# Reading a Designed Interface on the Mobilization Domain Protein

## The target surface

The target was the mobilization domain protein from Bacteroides, possibly only one domain of the full protein. The surface covered by the binder was mostly helical: a stretch rich in leucine, with an exposed tryptophan, then charged positions, a methionine and a histidine. A loop and the chain's tail bordered it. The binder was an 88-residue minibinder. All the structures and all the binding outcomes discussed here were computed from models of the two chains together; none was measured.

Target sequence: MESATDNIYASGGLIAKKDRIQCIRSQINRSNEELNRINEKLGAKDTPLEEWLRLSDIRGSLMVSIHQKEEELSRLTDSRRLDQPKRANYNY

Starting binder sequence: MSKEDKIKAKARKRLEIVREWAENGTLTKKQARKQMKIVKKLMKKAKKIGAKILYRVLKALYNQLFEFVEFGILYNNPYMWELLLNYV

In the starting model, the binder laid its third helix and the N-terminal part of its fourth across this surface. The binder's Arg56 and Val57 met the target's Leu53, and its Ala60 sat against the target's Trp52. Further along helix 3, Glu67 formed a salt bridge with the target's Arg59 and touched Met63, while Phe71 covered Met63 and His67. From the connecting loop, Tyr75 contacted the target's Leu42 and hydrogen-bonded to the backbone of Gly43. On helix 4, Tyr79 lay against the target's Lys45, Met80 and Leu84 met Trp52, Leu83 touched both Leu49 and Trp52, and Tyr87 reached Leu49. This starting binder was the first incumbent, the reference for each new design until another replaced it.

## Helix 3 against Trp52, Arg59 and Met63

The first design carried two substitutions, Phe71→Met and Leu83→Phe. In the incumbent, Phe71 touched the target's Met63 and His67, and Leu83 touched Leu49 and Trp52. Our model estimated that the pair strongly diminished binding, so the incumbent stayed. Neither new side chain was placed with confidence, so the contacts could not explain the loss or divide it between the two.

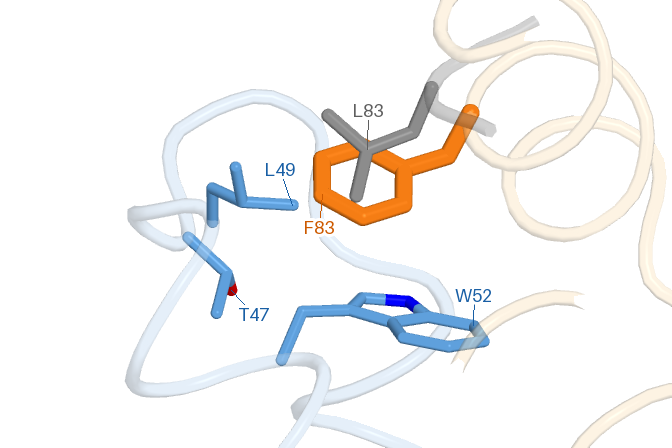
Close-up of Leu83→Phe, with the old side chain in gray, the new one in orange, and the target's Thr47, Leu49 and Trp52 in blue. In every panel, a dashed line is a polar contact in that particular model; the discussion ignores those that don't recur across predictions.

The next design carried Glu67→Lys. Glu67 had bridged to the target's Arg59 and rested on Met63. The substitution was predicted to be detrimental to binding relative to the incumbent, which was kept. Lys67 touched only the target's Gly60, and the Arg59 salt bridge was gone. Ala60 also lost Trp52, and Tyr75 its hydrogen bond to the Gly43 backbone. The likely reason was charge: lysine, like Arg59, is positive.

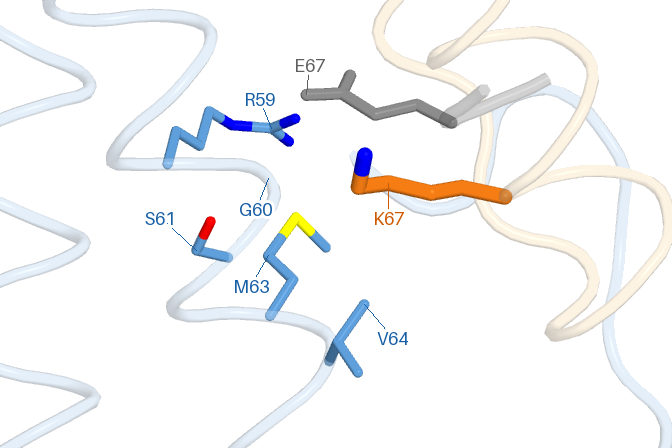
Close-up of Glu67→Lys, with the target's Arg59, Gly60, Ser61, Met63 and Val64.

Position 71 then appeared alone, as Phe71→Trp, with the old phenylalanine still lying on the target's Met63 and His67. Assuming the binder acquired this substitution, the complex was predicted to be more stable, and the design became the new incumbent. Trp71 kept both contacts, added Val64, and hydrogen-bonded to His67. In the loop, Ile73 now met the target's Tyr90, Tyr75 met Tyr92, and Asn77 hydrogen-bonded to the Tyr92 backbone. Tryptophan's larger aromatic surface probably helped.

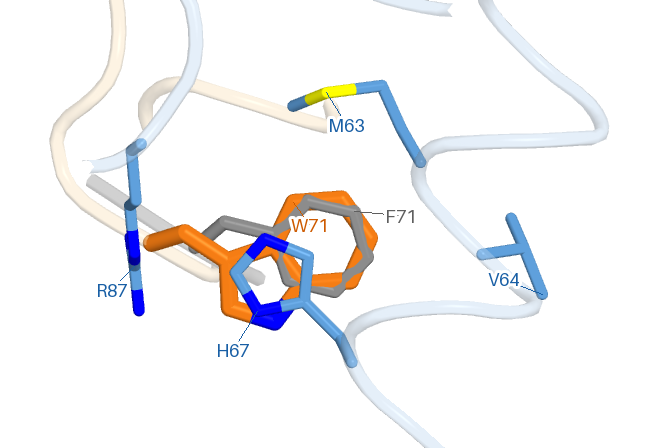
Close-up of Phe71→Trp, with the target's Met63, Val64, His67 and Arg87.

Ala60→Ile came next. The small Ala60 had touched only the target's Trp52. With the incumbent as reference, predicted affinity decreased sharply, and the substitution was not carried forward. Yet Ile60 touched more of the target than alanine had: Trp52, Leu53 and Ser56. Tyr79 also gained Trp52, while Glu67 and Ile73 both lost Met63 and Ile73 lost Tyr90. Isoleucine's extra bulk may have been poorly tolerated here, a reminder that a longer contact list is not always a better interface.

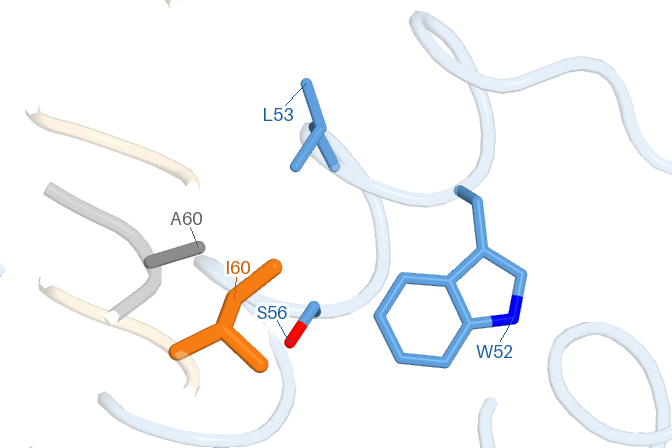
Close-up of Ala60→Ile, with the target's Trp52, Leu53 and Ser56.

Another design joined Ala60→Lys to Glu67→Arg. In the incumbent, Ala60 lay on the target's Trp52, and Glu67 held its salt bridge to Arg59 along with its contact to Met63. Our model estimated that the pair greatly diminished binding, and the incumbent stood. Neither new side chain had a reliable position. Arg67 would have replaced a negative charge with a positive one near Arg59, which may have contributed, but the two effects could not be separated.

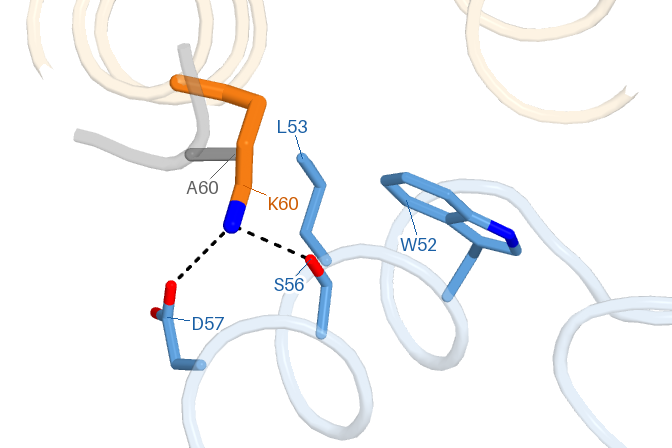
Close-up of Ala60→Lys, with the target's Trp52, Leu53, Ser56 and Asp57.

## Leu83 and the outer part of helix 3

The following design carried Leu83→Ser. Leu83, on helix 4, had lain against the target's Leu49 and Trp52. Relative to the incumbent, the substitution was predicted to be highly detrimental to binding, and it was dropped. Ser83 only grazed the same two residues. Arg56 gained a salt bridge with the target's Glu50 and Tyr75 a contact with Asn39, but Ile73 lost Tyr90 and Asn77 its hydrogen bond to the Tyr92 backbone. A small, polar serine probably made a poor partner for leucine and tryptophan.

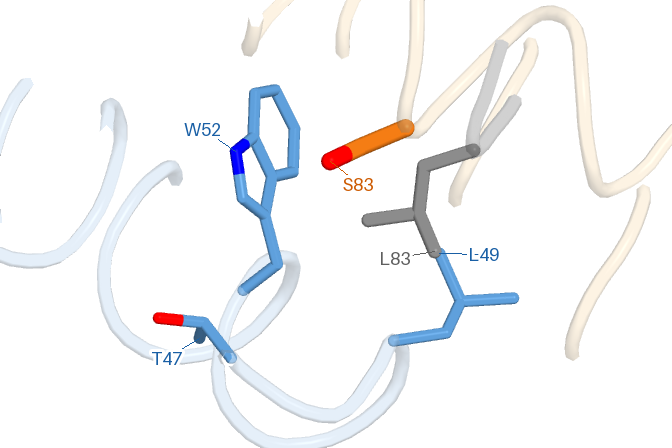
Close-up of Leu83→Ser, with the target's Thr47, Leu49 and Trp52.

Gln64→Met moved attention to a helix 3 residue that had only brushed the target's Arg59. Assuming the binder acquired it, the complex was predicted to be about as stable as before, so the incumbent was unchanged. Met64 found no lasting partner on the target. Ile73 lost Tyr90 and Asn77 lost the Tyr92 backbone, the same losses seen with Leu83→Ser, so those losses alone probably did not account for that design's large drop.

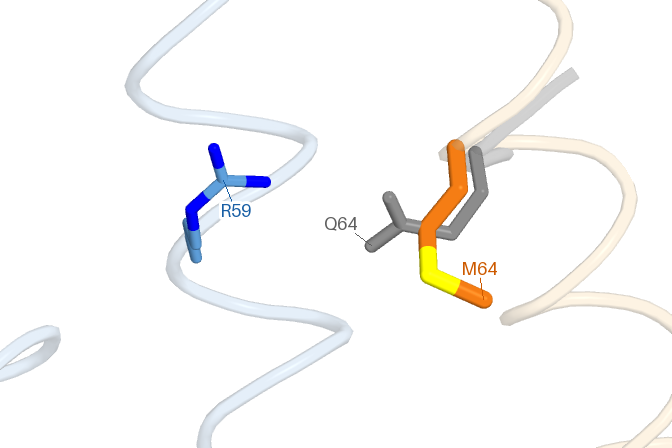
Close-up of Gln64→Met, with the target's Arg59.

Position 83 returned with Leu83→Val, again replacing a leucine that touched the target's Leu49 and Trp52. Predicted affinity decreased with the incumbent as reference, and leucine was retained. Val83 still met both residues. Tyr75 exchanged Tyr92 for Asn39, and Asn77 lost its hydrogen bond to the Tyr92 backbone. Valine is nonpolar but smaller than leucine, so it may have filled the site less fully.

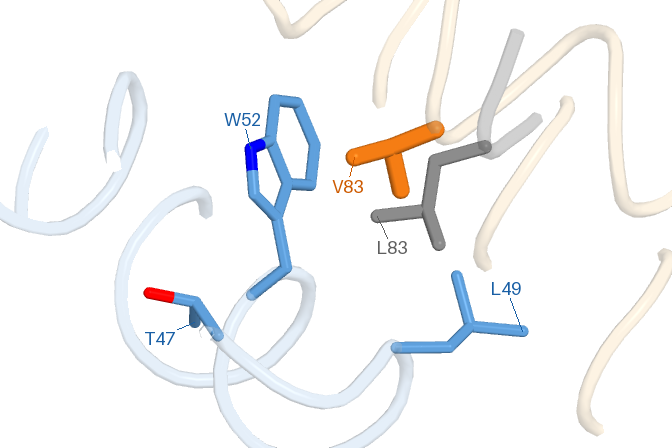
Close-up of Leu83→Val, with the target's Thr47, Leu49 and Trp52.

The next design carried Trp71→Tyr. Trp71 had covered the target's Met63, Val64 and His67 and hydrogen-bonded to His67. Our model estimated that this substitution diminished binding, and Trp71 stayed in the incumbent. Tyr71 kept only Met63. Nearby, Ile73 lost Met63 and Tyr90, and Tyr75 lost Tyr92. Tyrosine is aromatic but smaller than tryptophan, which probably cost contact.

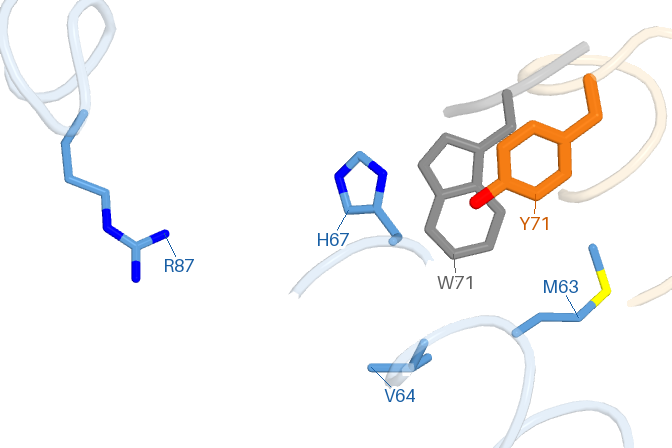
Close-up of Trp71→Tyr, with the target's Met63, Val64, His67 and Arg87.

## The loop and the start of helix 4

Tyr79→Asn changed a residue near the start of helix 4, where Tyr79 had rested on the target's Lys45. Relative to the incumbent, the substitution was predicted to be beneficial for binding, and the design became the new incumbent. The side chain of Asn79 hydrogen-bonded to the backbone of the target's Gly43 and touched Ala44 and Lys45, while Tyr75 gained Asn39. A compact polar side chain probably suited this exposed stretch of loop backbone.

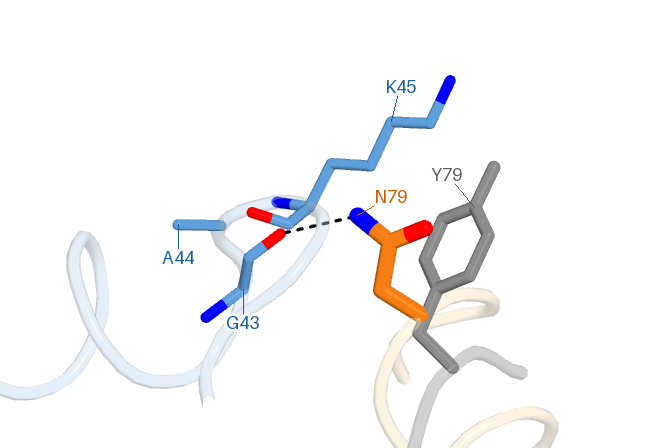
Close-up of Tyr79→Asn, with the target's Gly43, Ala44 and Lys45.

Two substitutions then came together, Gln64→Phe and Tyr75→Phe. Gln64 had only skimmed the target's Trp52. Tyr75 had hydrogen-bonded to the backbone of Asn39 and Gly43 and touched Asn39, Leu42 and Tyr92. Assuming the binder acquired both, the complex was predicted to be more stable, and this design became the new incumbent. Phe64 had no steady contact, whereas Phe75 met Leu42, Arg59 and Tyr90. The backbone of Asn76 now hydrogen-bonded to that of Tyr90, and Asn77 touched Leu42 and hydrogen-bonded to its backbone, though Asn79 lost its contacts with Ala44 and Lys45. The gains clustered around the loop, but the pairing left the credit unassigned.

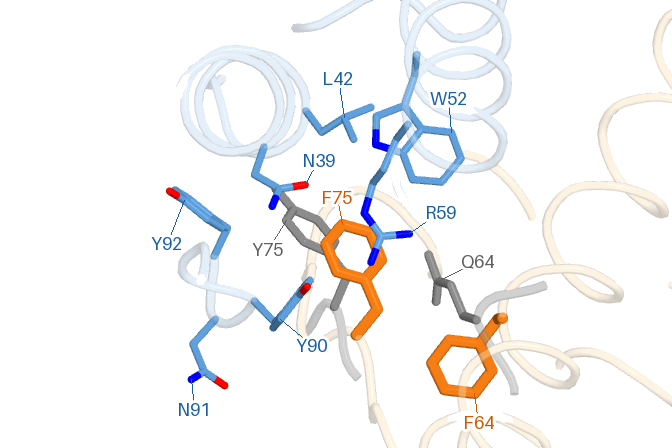
Close-up of Tyr75→Phe and Gln64→Phe, with the target's Asn39, Leu42, Trp52, Arg59, Tyr90, Asn91 and Tyr92.

## Helix 3 and the loop revisited

Trp71→Phe tested position 71 in this newer setting, where Trp71 lay on the target's Met63, Val64 and His67. With the incumbent as reference, predicted affinity decreased, and the tryptophan was kept. Phe71 held Met63 and His67 but lost Val64. As in the earlier comparison, the smaller aromatic ring probably covered less of the target.

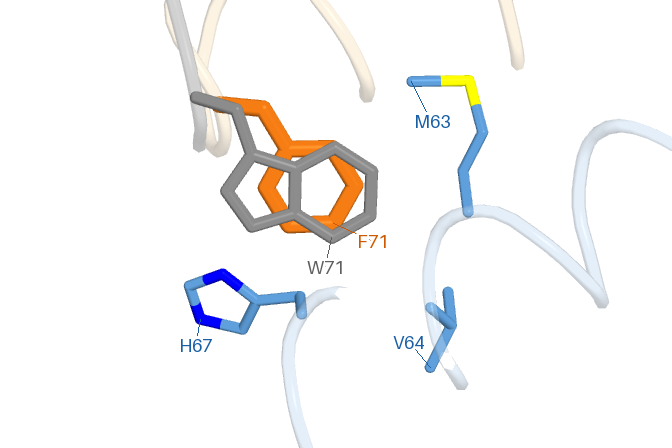
Close-up of Trp71→Phe, with the target's Met63, Val64 and His67.

Arg56→Ile and Tyr87→Phe arrived as a pair. Arg56 had hydrogen-bonded to the backbone of the target's Glu50 and rested on Leu53; Tyr87 had touched Leu49. Our model estimated that together they strongly diminished binding, and neither was carried forward. Neither replacement settled into a trustworthy position. Isoleucine cannot make arginine's side-chain hydrogen bond, which may have mattered, but the loss could not be assigned to one site.

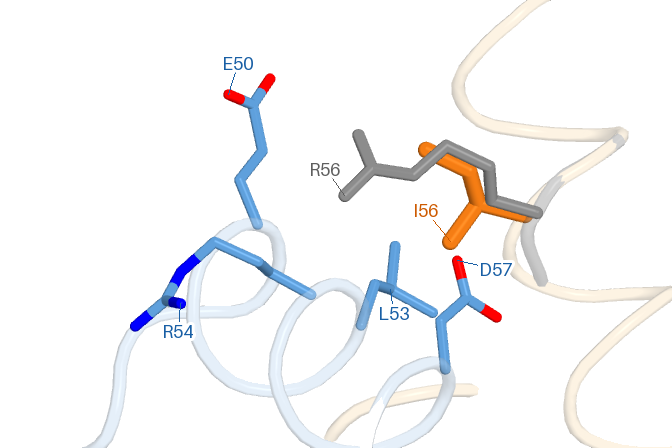
Close-up of Arg56→Ile, with the variant laid onto the earlier design's pose and the target's Glu50, Leu53, Arg54 and Asp57.

Another pair combined Trp71→Phe with Asn77→Glu. Trp71 had its three contacts, Met63, Val64 and His67, while Asn77 touched the target's Leu42 and hydrogen-bonded to the Leu42 backbone and to Trp52. The pair was predicted to be highly detrimental to binding relative to the incumbent, which remained. Phe71 kept Val64 and His67. Glu77 still met Leu42 and formed a salt bridge with Arg59, but Glu67 lost its own bridge to Arg59 and its contact with Met63; Phe75 exchanged Leu42 for Met63. Since Trp71→Phe alone had produced a smaller drop, Asn77→Glu probably added to the cost, perhaps because glutamate lost asparagine's hydrogen bonds.

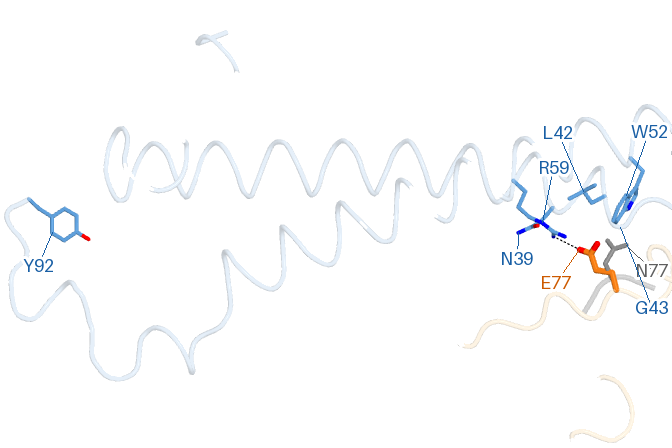
Close-up of Asn77→Glu, with the target's Asn39, Leu42, Gly43, Trp52, Arg59 and Tyr92.

## Around Leu53, and back to the loop

Val57→Ile changed a helix 3 residue resting on the target's Leu53. Assuming the binder acquired it, the complex was predicted to be about as stable as before, so the incumbent stayed. Ile57 kept Leu53, though Pro78 lost Tyr92. One nonpolar side chain had replaced another similar one.

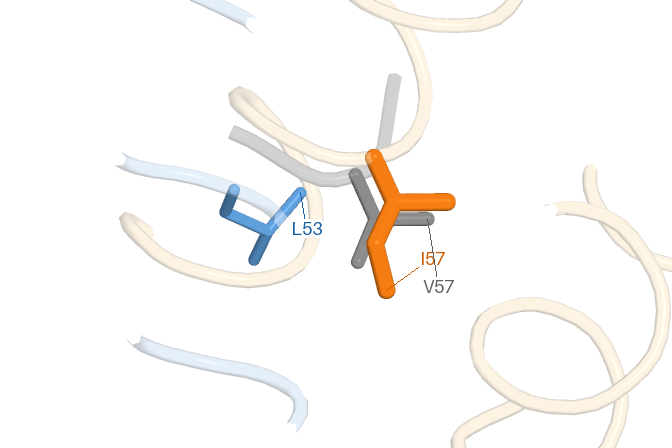
Close-up of Val57→Ile, with the target's Leu53.

Val57→Leu altered the same contact with the target's Leu53. Predicted affinity was roughly maintained with the incumbent as reference, and valine remained. Leu57 only skimmed Leu53, so this contact seemed to carry little weight.

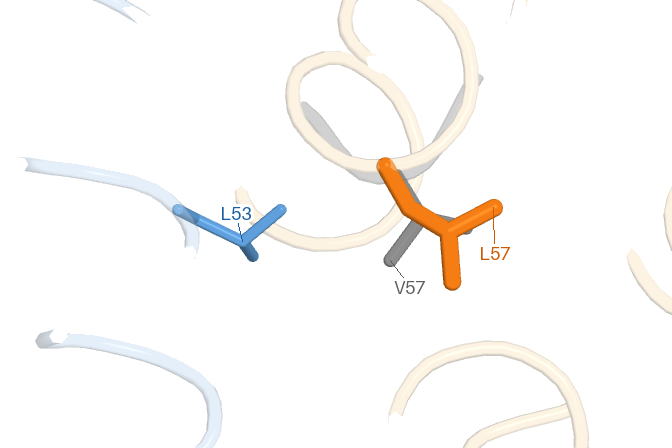
Close-up of Val57→Leu, with the target's Leu53.

Ile53→Val lay earlier on helix 3, where Ile53 had touched the target's Glu50. Our model estimated that it left binding essentially unchanged, and the incumbent was kept. Val53 made only light contact with Leu49, Glu50 and Leu53, while Arg56 gained a salt bridge with Glu50. The change from one nonpolar side chain to a slightly smaller one was evidently tolerated.

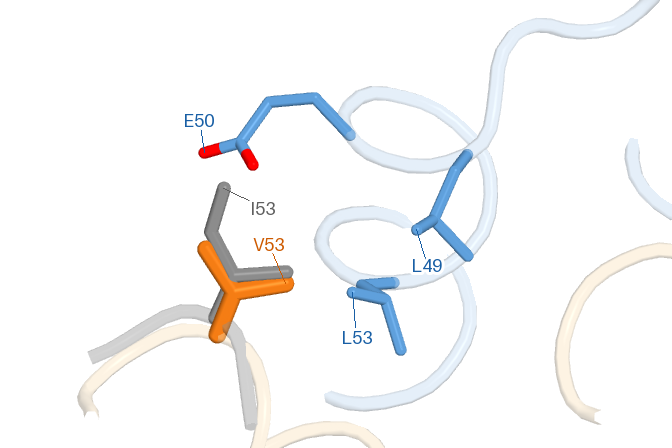
Close-up of Ile53→Val, with the target's Leu49, Glu50 and Leu53.

A further design paired Val57→Ala with Phe75→Tyr. Val57 had met the target's Leu53, and Phe75 had met Leu42, Arg59 and Tyr90. Relative to the incumbent, the pair was predicted to be nearly neutral for binding, and it was not adopted. Ala57 just grazed Leu53; Tyr75 kept Arg59 and Tyr90 but lost Leu42. Both sites seemed tolerant, although opposing effects could have cancelled.

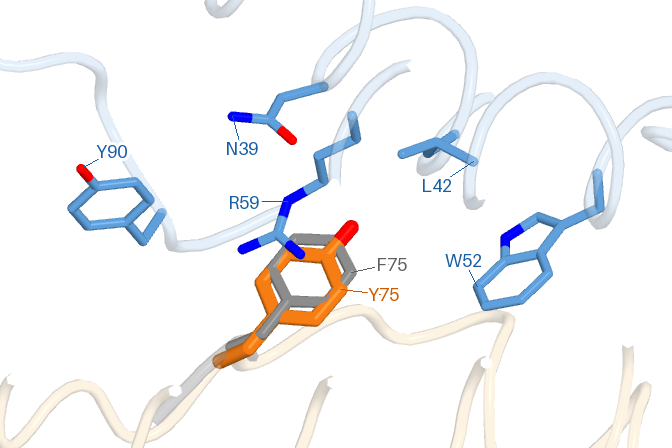
Close-up of Phe75→Tyr, with the target's Asn39, Leu42, Trp52, Arg59 and Tyr90.

Asn79→Thr replaced a side chain that had hydrogen-bonded to the backbone of the target's Leu42 and Ala44. Assuming the binder acquired it, the complex was predicted to be about as stable as before, and asparagine stayed. Thr79 hydrogen-bonded to the Gly43 backbone instead. Asn77 lost its contact with Leu42 and its hydrogen bond to Trp52, and Pro78 lost Tyr92. Threonine is also small and polar, which may explain why it served about as well.

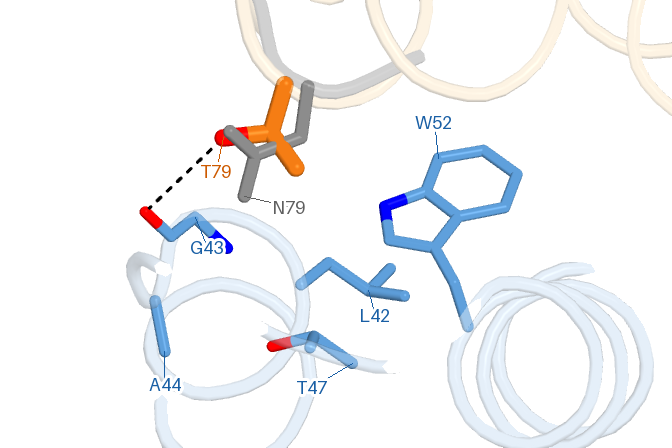
Close-up of Asn79→Thr, with the target's Leu42, Gly43, Ala44, Thr47 and Trp52.

The overall best was therefore the incumbent carrying Gln64→Phe, Phe71→Trp, Tyr75→Phe and Tyr79→Asn, predicted to bind far better than the starting binder.

Final binder sequence: MSKEDKIKAKARKRLEIVREWAENGTLTKKQARKQMKIVKKLMKKAKKIGAKILYRVLKALYNFLFEFVEWGILFNNPNMWELLLNYV

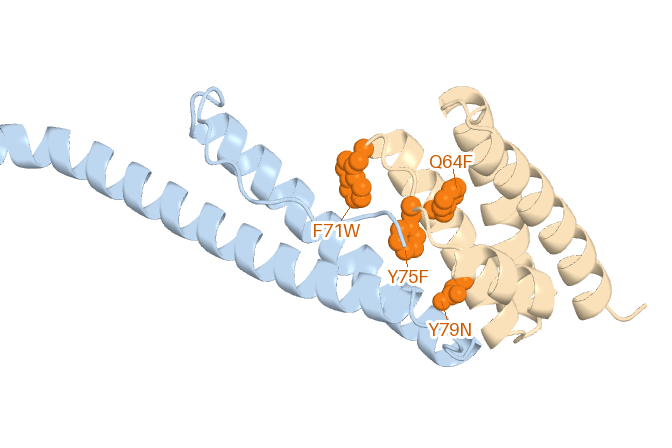
The whole final complex, with the target in pale blue, the binder in pale orange, and the side chains that differ from the start as orange spheres.

## What this target wants from a binder

The predictions favored a large aromatic side chain at position 71, over the target's Met63, Val64 and His67; tryptophan outranked phenylalanine in two settings and tyrosine in one. At position 83, facing Leu49 and Trp52, they favored leucine: valine was too little, serine much worse, and phenylalanine unresolved because it came paired. Position 60, against Trp52, favored a small alanine over bulky isoleucine; lysine there was seen only in a pair.

Opposite Arg59, position 67 favored a negative charge. Lysine lowered predicted binding, and arginine appeared only in a poor pair. Beside the target's loop backbone, position 79 favored a small polar side chain able to hydrogen-bond, with asparagine and threonine about equal and both apparently preferable to tyrosine. Asparagine at 77 was probably worth keeping, though its test was paired.

Other positions called for more caution. Position 57 accepted valine, isoleucine or leucine, and position 53 isoleucine or valine, with little predicted change. Phenylalanine at 75 arrived in a favorable pair, but a later pair restoring tyrosine was nearly neutral, so its own value remained open, as did that of phenylalanine at 64. Arg56 and Tyr87 were best left alone until tested separately. Above all, the predictions advised against putting positive charge near Arg59, bulk at position 60, or a small polar side chain at position 83.